Fitting a nanobody to a helical face of a Streptomyces DUF6415 protein

This site asks a binder to handle two kinds of chemistry at once. Small nonpolar side chains lie on helices beside glutamates, arginines, glutamines and a histidine, so covering the oily surface also means approaching groups that need partners if they lose their water. The target is a DUF6415 family natural product biosynthesis protein from Streptomyces, and the binder is a nanobody of 118 residues.

Target sequence: MSDTREMASGTAPLDLATMREAVDRLLDPDAVPDALPPVREELVTLTLQIRGHLQLILSELEQSIGRLQPGSVCRYTLRQCLWEAHSRLEAQPSSRYGGEVGHARRLARVLRALCEHYEQMAQPPS

Starting nanobody sequence: QVQLVESGGGLVQAGGSLRLSCAASGSISRIFLMGWYRQAPGKQRDFLAVILSDGTAYYADSVKGRFTISRDNAKNTAYLQMNSLKVEDTAVYYCAAVDGRGRGEDYWGQGTQVTVSS

Computed backbone of the complex, before any changes:
């Protein structure tokens, strides 16, 4: 029996809680600077998760940035954050473990910033 | 509703340093962004740096490596540490903030003069 479900149109709201959980695993504020980095297998998984989250949130924010007032601090800042996110996604880390940790943490920091922008843009006007 | 007051400007020799402060007051629920811009005579206001509540910061290429933005969320205050100052850094420096509620409109300070002599 074939499954002919119709794909939902439009975009479901992003699950920022899940995104932030992945971010926190790499950037745990309780363990900076003594934090032990994840073991290599976990690091690979977290990096793939964060890259996937970045692709989703970039797609949403790039579609939405035009709603921000031209010349506003918010719009300019978001544009810089989007540019940095693309730069970090394109970067090639060192193959050594420490280089991979640094790369994952840089991705996590930009994802954290994009989550802030997404949340700000989702708020209704006051 | 939100008032921003800059301080720390003044006259400094090229190669020197200054630290600017911007204190936010008024009806503050949450400040999403704090940032610094500058405007030289006859020019448009230029972006310098911005910092989010989580400490994430972005810089204009012209000041990257020389300027550092930071913020103290408990005091609703942002700082701009400016090192290796050049004559071309001479401008009025403006603090900006974006309220975390409403439409995200910009708030601006009155500006503080920074003059770098050769």
């Amino acid at each position: 029996m074939s499954d002919t479900r119709e794909m939902a149109s439009g975009t479901a709201p992003l699950d920022l809680a899940t995104m932030r959980e992945a971010v926190d695993r790499l950037l745990d504020p309780d363990a900076v600077p003594d934090a032990l980095p994840p073991v290599r297998e976990e690091l690979v998984t977290l990096t793939l998760q964060i890259r996937g989250h970045l692709q989703l949130i970039l797609s949403e924010l790039e579609q939405s940035i035009g709603r921000l007032q031209p010349g506003s601090v918010c719009r300019y800042t978001l544009r810089q954050c989007l540019w940095e996110a693309h730069s970090r996604l394109e970067a090639q880390p060192s193959s050594r473990y420490g280089g991979e940790v640094g790369h994952a943490r840089r991705l996590a920091r930009v994802l954290r910033a994009l989550c802030e922008h997404y949340e700000q843009m989702a708020q209704p006007p006051s | 509703q939100v008032q921003l007051v800059e301080s720390g400007g003044g006259l400094v020799q090229a190669g020197g340093s200054l630290r600017l402060s911007c204190a936010a007051s008024g009806s503050i629920s949450r400040i999403f962004l704090m940032g610094w811009y500058r405007q030289a005579p006859g020019k448009q206001r230029d972006f310098l740096a911005v910092i989010l509540s989580d400490g994430t910061a972005y810089y204009a290429d012209s000041v990257k490596g020389r300027f550092t933005i930071s913020r103290d969320n408990a005091k609703n205050t942002a700082y701009l540490q400016m090192n290796s100052l050049k004559v071309e850094d001479t401008a009025v420096y403006y603090c900006a903030a974006v309220d975390g509620r409403g439409r995200g409109e910009d708030y601006w300070g009155q500006g503080t003069q920074v003059t770098v002599s050769s």

Every structure here, and every gain, loss or tie, is a computational estimate rather than a measurement. Residues are numbered sequentially along each chain, not by an antibody scheme. Each mutant is built on and compared with the parent sequence, meaning the best design so far.

At the start, the binder's L33, Y37, V98 and W108 gather around target V73, while its F47 and V50 rest on target Y76 and T77. Its CDR1 loop reaches target E116, H117 and Q120. CDR2 spans from target Q80 and E84 to R112 and E116, and CDR3 extends toward the target's C-terminal tail.

Owing to D54H and Y58D, both in CDR2, the complex is predicted to weaken greatly. D54 forms a salt bridge with target R112 but sits near the like charge of target E116; histidine gives up the bridge and hydrogen bonds to that glutamate. Y58 lies against target Q80, C81 and E84, whereas aspartate loses this packing and brings a negative charge near E84. Binder L33 also comes away from target V73 and C74. Trading a ring for a repulsion looks costly, although the two mutations cannot be judged separately.

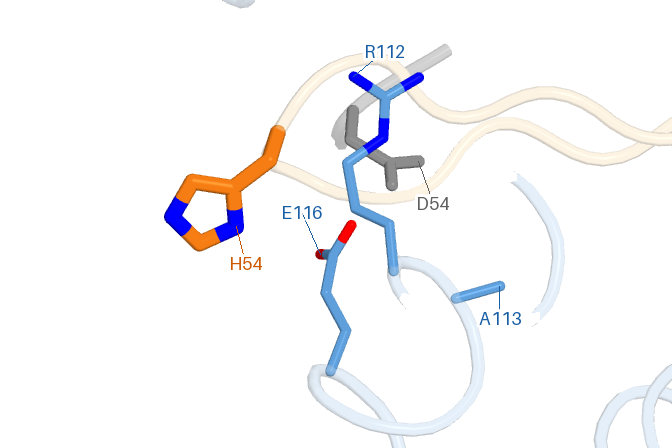
D54H beside target R112, A113 and E116, with the old side chain gray, the new one orange and target residues blue. Only one of the repeated predictions is pictured each time, with dashes for its possible hydrogen bonds; the text goes by what most predictions agree on, which may be fewer bonds.

When G100L is modeled, the complex with the target is severely destabilized. This CDR3 glycine only grazes target Q120 and Q123, and the leucine mutant has no reliable bound arrangement from which to read new contacts. Glycine takes little room and allows unusual backbone angles, either of which the loop may need.

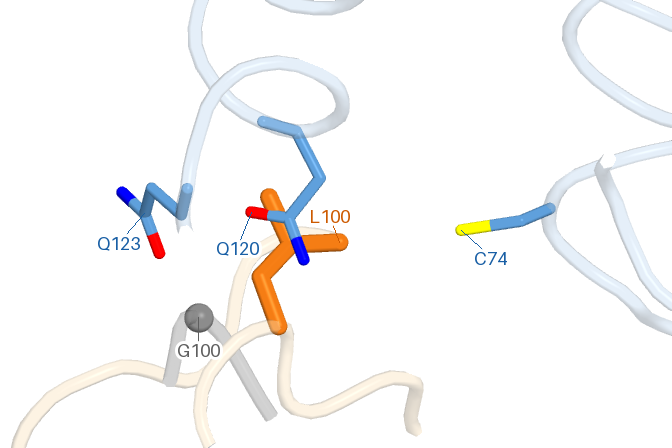
G100L laid onto the parent's pose, near target C74, Q120 and Q123.

The binder bearing F32M is predicted to stick to the target far worse than the parent sequence. In CDR1, F32 sets its ring against target C74, E116, H117 and Q120; with methionine, the binder's placement becomes uncertain. Both side chains are nonpolar, which suggests that a flexible chain is a poor substitute for a flat ring here.

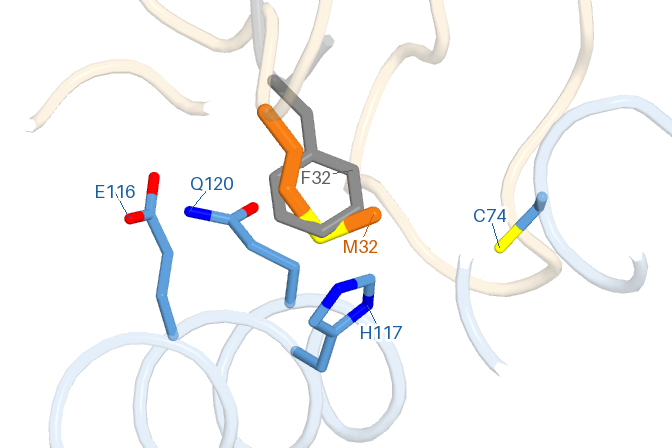
F32M among target C74, E116, H117 and Q120.

Owing to F32P and G102R, the modeled complex weakens sharply. Proline removes the aromatic ring and constrains the CDR1 backbone, while arginine adds bulk and charge where CDR3 skims target P124, P125 and S126. No dependable bound structure emerges, and either mutation could be responsible.

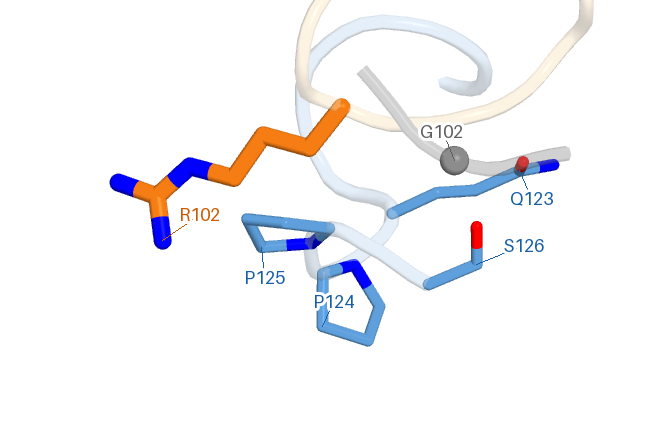
G102R laid onto the parent's pose, by target Q123, P124, P125 and S126.

When F32H is modeled, the complex is stabilized, and this mutant becomes the parent sequence. Histidine loses phenylalanine's contact with target C74, but still lies against target E116, H117 and Q120 and now hydrogen bonds to E116 and H117. Nearby, backbone hydrogen bonds appear between binder S53 and target E116 and between binder G102 and target Q120, while binder R30 and D99 lose their bonds to Q120. The likely advantage is that histidine keeps a flat shape while offering ring nitrogens to polar neighbors, which phenylalanine can only cover.

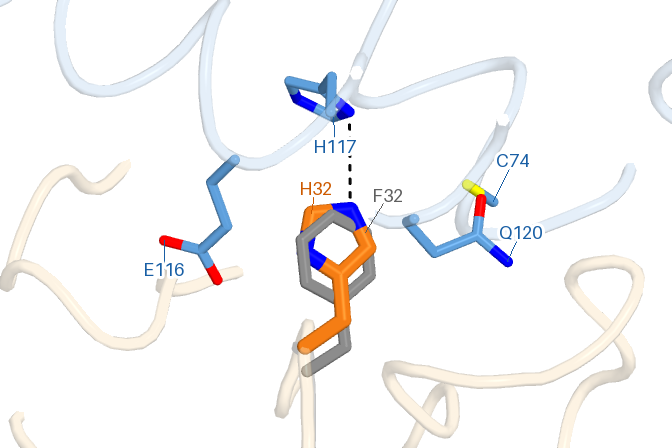
F32H among target C74, E116, H117 and Q120.

The binder bearing Y58K is expected to hold the target far less well than the parent sequence. In that parent, Y58 covers target T77, Q80 and C81 and hydrogen bonds to target E84. Lysine could in principle pair with the glutamate, yet the mutant cannot be placed with confidence. A complementary charge apparently does not replace what tyrosine supplies.

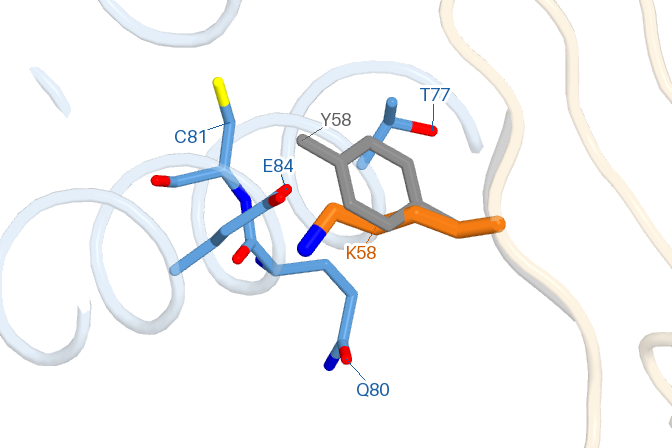
Y58K laid onto the parent's pose, against target T77, Q80, C81 and E84.

Owing to H32Y, the computed complex becomes much weaker. Histidine's hydrogen bonds to target E116 and H117 come from within a compact ring, whereas tyrosine carries its polar group at the tip of a larger one. The mutant's contacts are unresolved, but since phenylalanine can be accommodated, the added hydroxyl may reach too far.

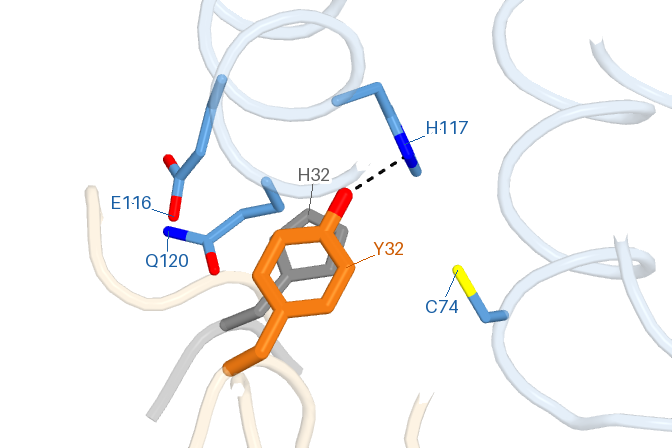
H32Y among target C74, E116, H117 and Q120.

When Y58F is modeled, the complex is strongly destabilized. Phenylalanine retains the ring that lies on target T77, Q80 and C81, lacking only the hydroxyl that bonds to target E84. Even so, no convincing bound arrangement remains. Taken with the lysine mutant, this suggests that the position needs ring and hydroxyl together.

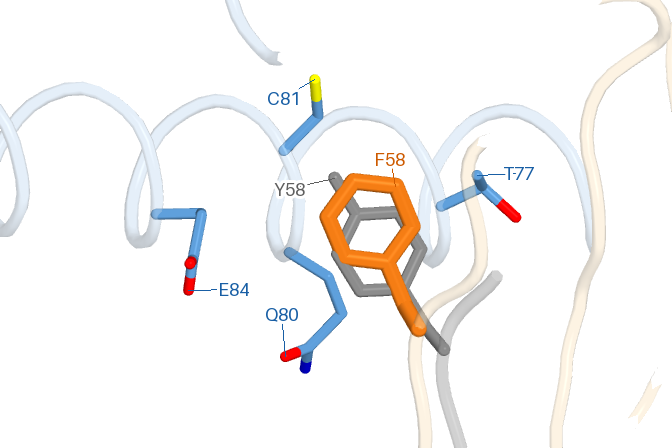
Y58F against target T77, Q80, C81 and E84.

The binder bearing T56E and G102F is predicted to stick much more weakly than the parent sequence. T56 in CDR2 rests on target A113, and G102 in CDR3 makes a backbone hydrogen bond with target Q120. Glutamate may be too long and charged for the alanine surface, or phenylalanine may disturb the loop. Without a trustworthy structure, the cause stays open.

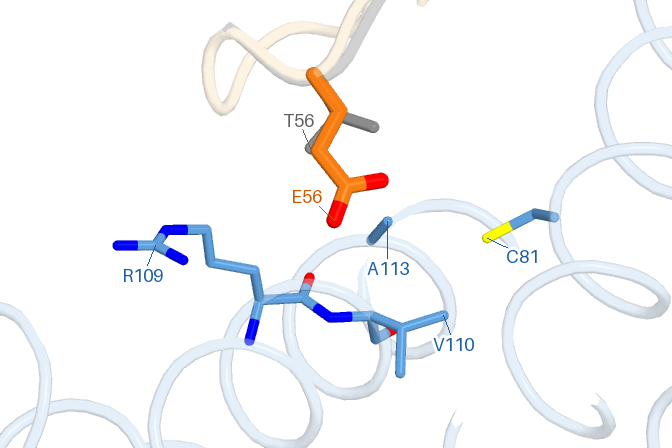
T56E laid onto the parent's pose, near target C81, R109, V110 and A113.

Owing to D54S and A57P, the complex is predicted to weaken. Serine still touches target R112 and replaces the repulsion from target E116 with hydrogen bonds, but forfeits the salt bridge. Binder position 57 has no steady contact as either residue. Elsewhere, binder Y58 gains packing against target E84, but H32 loses its bond to target E116 and L33 leaves target V73 and C74. These losses may outweigh the gains, perhaps because proline reshapes CDR2, though neither mutation is isolated.

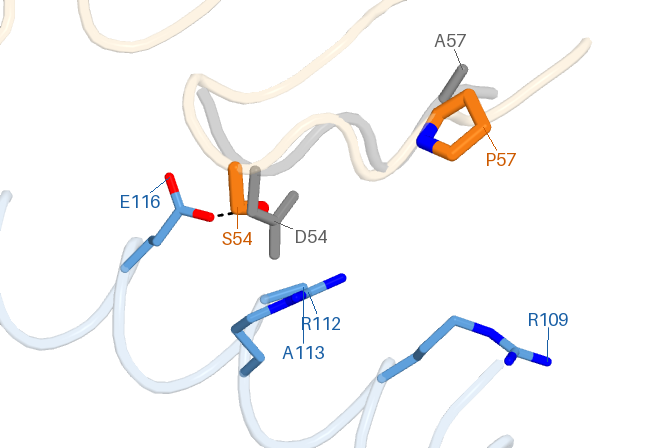
D54S and A57P with target R109, R112, A113 and E116.

When L52D and Y58P are modeled, the complex is greatly destabilized. L52 lies against target A113 and E116, so aspartate would put a negative charge beside a glutamate. Proline removes the tyrosine's packing and its bond to target E84, and may distort the backbone. Either could explain why this mutant has no well-defined position on the target.

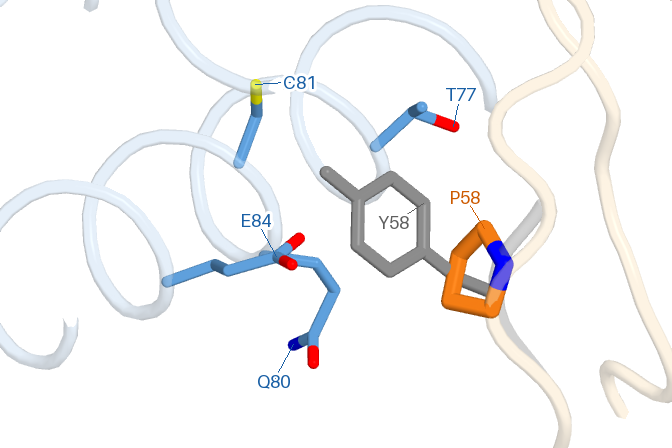
Y58P laid onto the parent's pose, against target T77, Q80, C81 and E84.

The binder bearing G100P and R101L has far lower predicted affinity than the parent sequence. G100 only brushes target Q120, R101 has no lasting contact, and the mutant's placement is unreliable, so contacts do not explain the result. As with G100L, losing glycine's freedom in CDR3 is a possible cause.

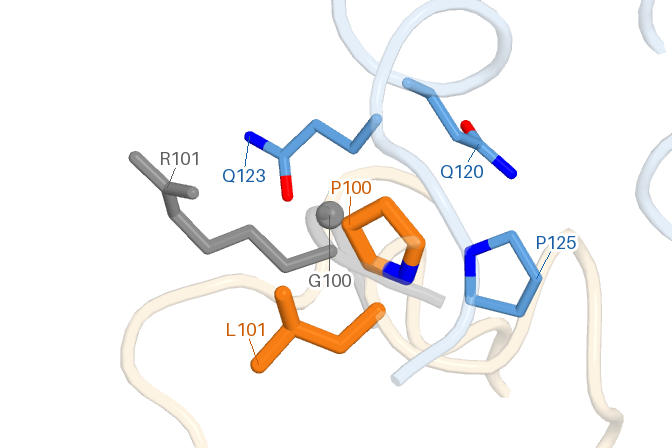
G100P and R101L near target Q120, Q123 and P125.

Owing to G104D, the modeled complex weakens drastically. This CDR3 glycine lies just within reach of target S72, C74 and Q120, and the aspartate mutant yields no credible bound structure. A carboxylate might crowd that space or lose water without finding a partner, or the loop may need a glycine backbone. Light contact evidently does not make a position free to change.

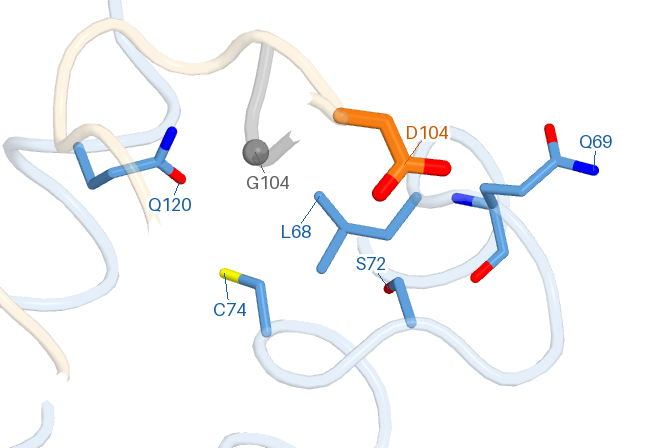
G104D laid onto the parent's pose, near target L68, Q69, S72, C74 and Q120.

When D54V and D106Q are modeled, the complex is stabilized, and both mutations join F32H in the parent sequence. Valine loses the salt bridge but still rests against target R112, removes the like charge beside target E116 and gains a backbone hydrogen bond to it. In CDR3, glutamine keeps aspartate's packing on target V73 and its bond to that residue's backbone, while letting go of target S72. Binder L52 gains contact with target H117 and Y58 packs against target E84, although W108 leaves target V73. Relief of repulsion is a plausible reason for the gain, but the credit belongs to the pair.

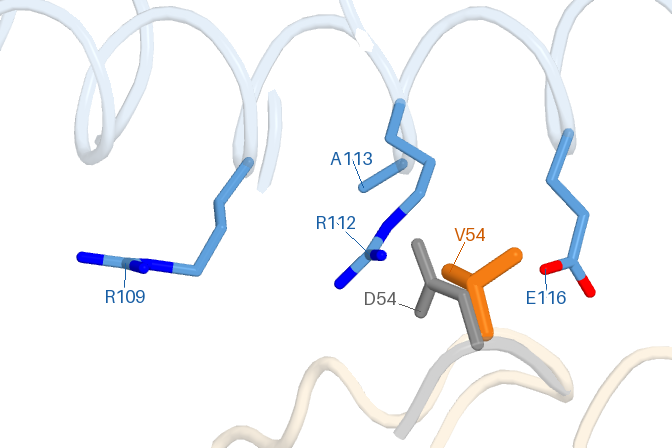
D54V beside target R109, R112, A113 and E116.

The binder bearing G102L is predicted to stick about as well as the parent sequence, and the mutation is not carried forward. Glycine here lightly touches target Q120 and the tail from Q123 to S126. Leucine instead settles against target R67 and L68, and binder Q106 picks up contact with target S72. The loop seems able to house a larger side chain by using another patch, with no clear net benefit.

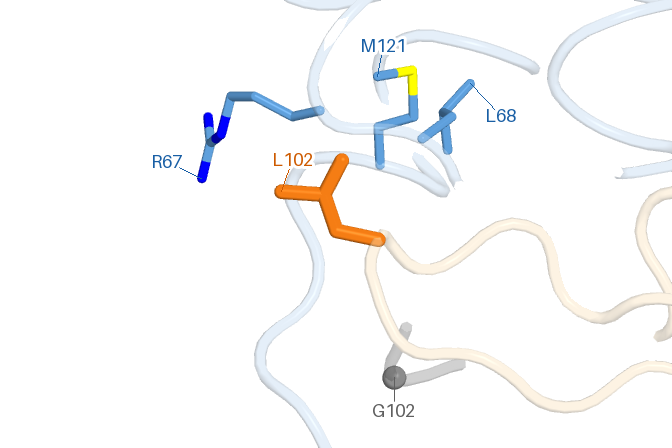
G102L near target R67, L68 and M121, with the parent binder laid onto the mutant's pose.

Owing to V54H and R101Q, the computed complex weakens greatly. Histidine keeps contact with target R112 and bonds to target E116 through its side chain, in place of valine's backbone bond. Glutamine at binder position 101, like arginine, only skirts target Q120 and Q123, now brushing S126 too. These modest differences do not readily explain so large a drop, although histidine may be too bulky for this CDR2 turn.

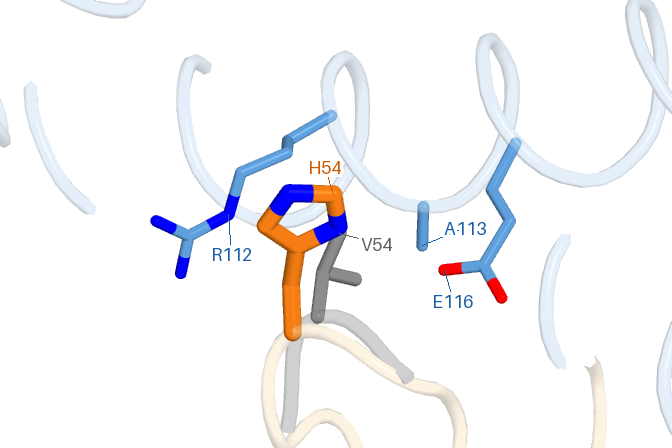
V54H beside target R112, A113 and E116.

When H32F and Q106D are modeled, restoring two starting residues, the complex is destabilized. Phenylalanine regains target C74 but cannot hydrogen bond to target E116. Aspartate regains target S72, binder W108 returns to target V73, and V54 packs against target E116. However, binder L52 comes off target E116 and H117, and S53 loses its backbone bond to E116. The result agrees with the earlier benefit of histidine alone, but leaves the separate worth of Q106 unsettled.

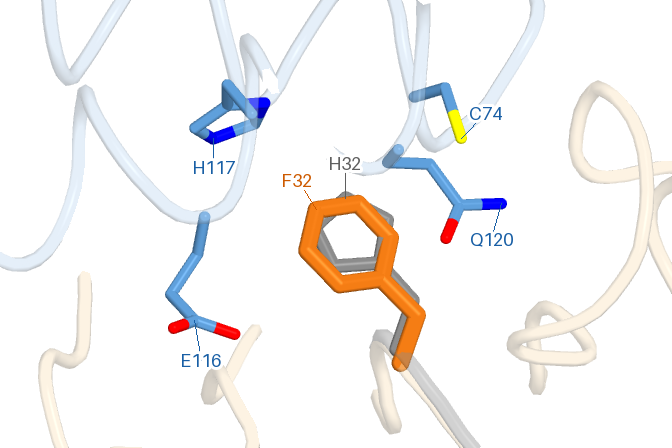
H32F among target C74, E116, H117 and Q120.

The binder bearing V54I is expected to stick far worse than the parent sequence. Isoleucine keeps contact with target R112 and adds target A113, but the backbone hydrogen bond to target E116 disappears. The side chain is only one methylene group larger, so a reasonable inference is that the extra bulk nudges the turn out of bonding position.

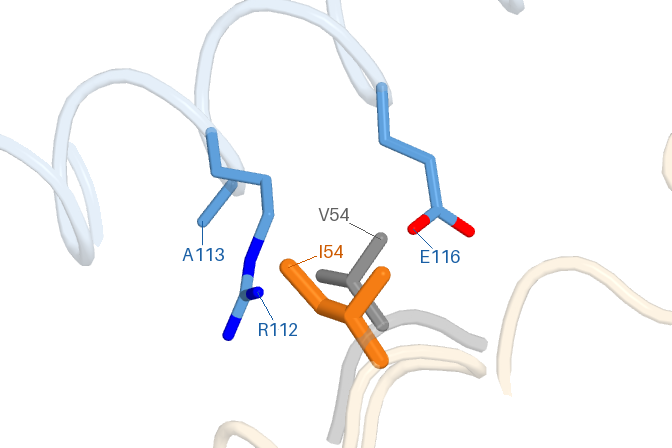
V54I beside target R112, A113 and E116.

The best design overall carries F32H, D54V and D106Q. It is predicted to bind far better than the starting nanobody, and its interface is modeled with confidence.

Final nanobody sequence: QVQLVESGGGLVQAGGSLRLSCAASGSISRIHLMGWYRQAPGKQRDFLAVILSVGTAYYADSVKGRFTISRDNAKNTAYLQMNSLKVEDTAVYYCAAVDGRGRGEQYWGQGTQVTVSS

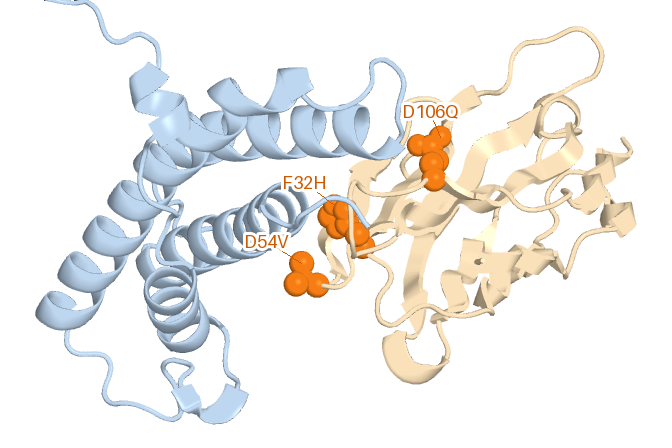
The whole final complex, with the target pale blue, the binder pale orange and the side chains changed by F32H, D54V and D106Q as orange spheres.

Against this target, the predictions favor a binder that surrounds target E116 with hydrogen-bond partners and keeps negative charge away from it. That means a compact polar ring, histidine, at binder position 32, supported by L52, S53 and a small uncharged residue at 54. Valine fares best there, in the company of Q106. Binder position 58 calls for tyrosine, with its ring across target T77, Q80 and C81 and its hydroxyl at target E84. Around target V73, the favored design keeps the binder's L33, Y37 and V98, whose importance is untested, and a side chain at 106 that can bond to the target backbone.

The predictions disfavor methionine or tyrosine at binder position 32, isoleucine at 54, and lysine or phenylalanine at 58, however reasonable those swaps look. They also favor leaving the CDR3 glycines at 100 and 104 alone, while 102 accepts leucine without gain. Added packing is not enough on this surface, especially when it comes at the cost of the hydrogen bonds to target E116.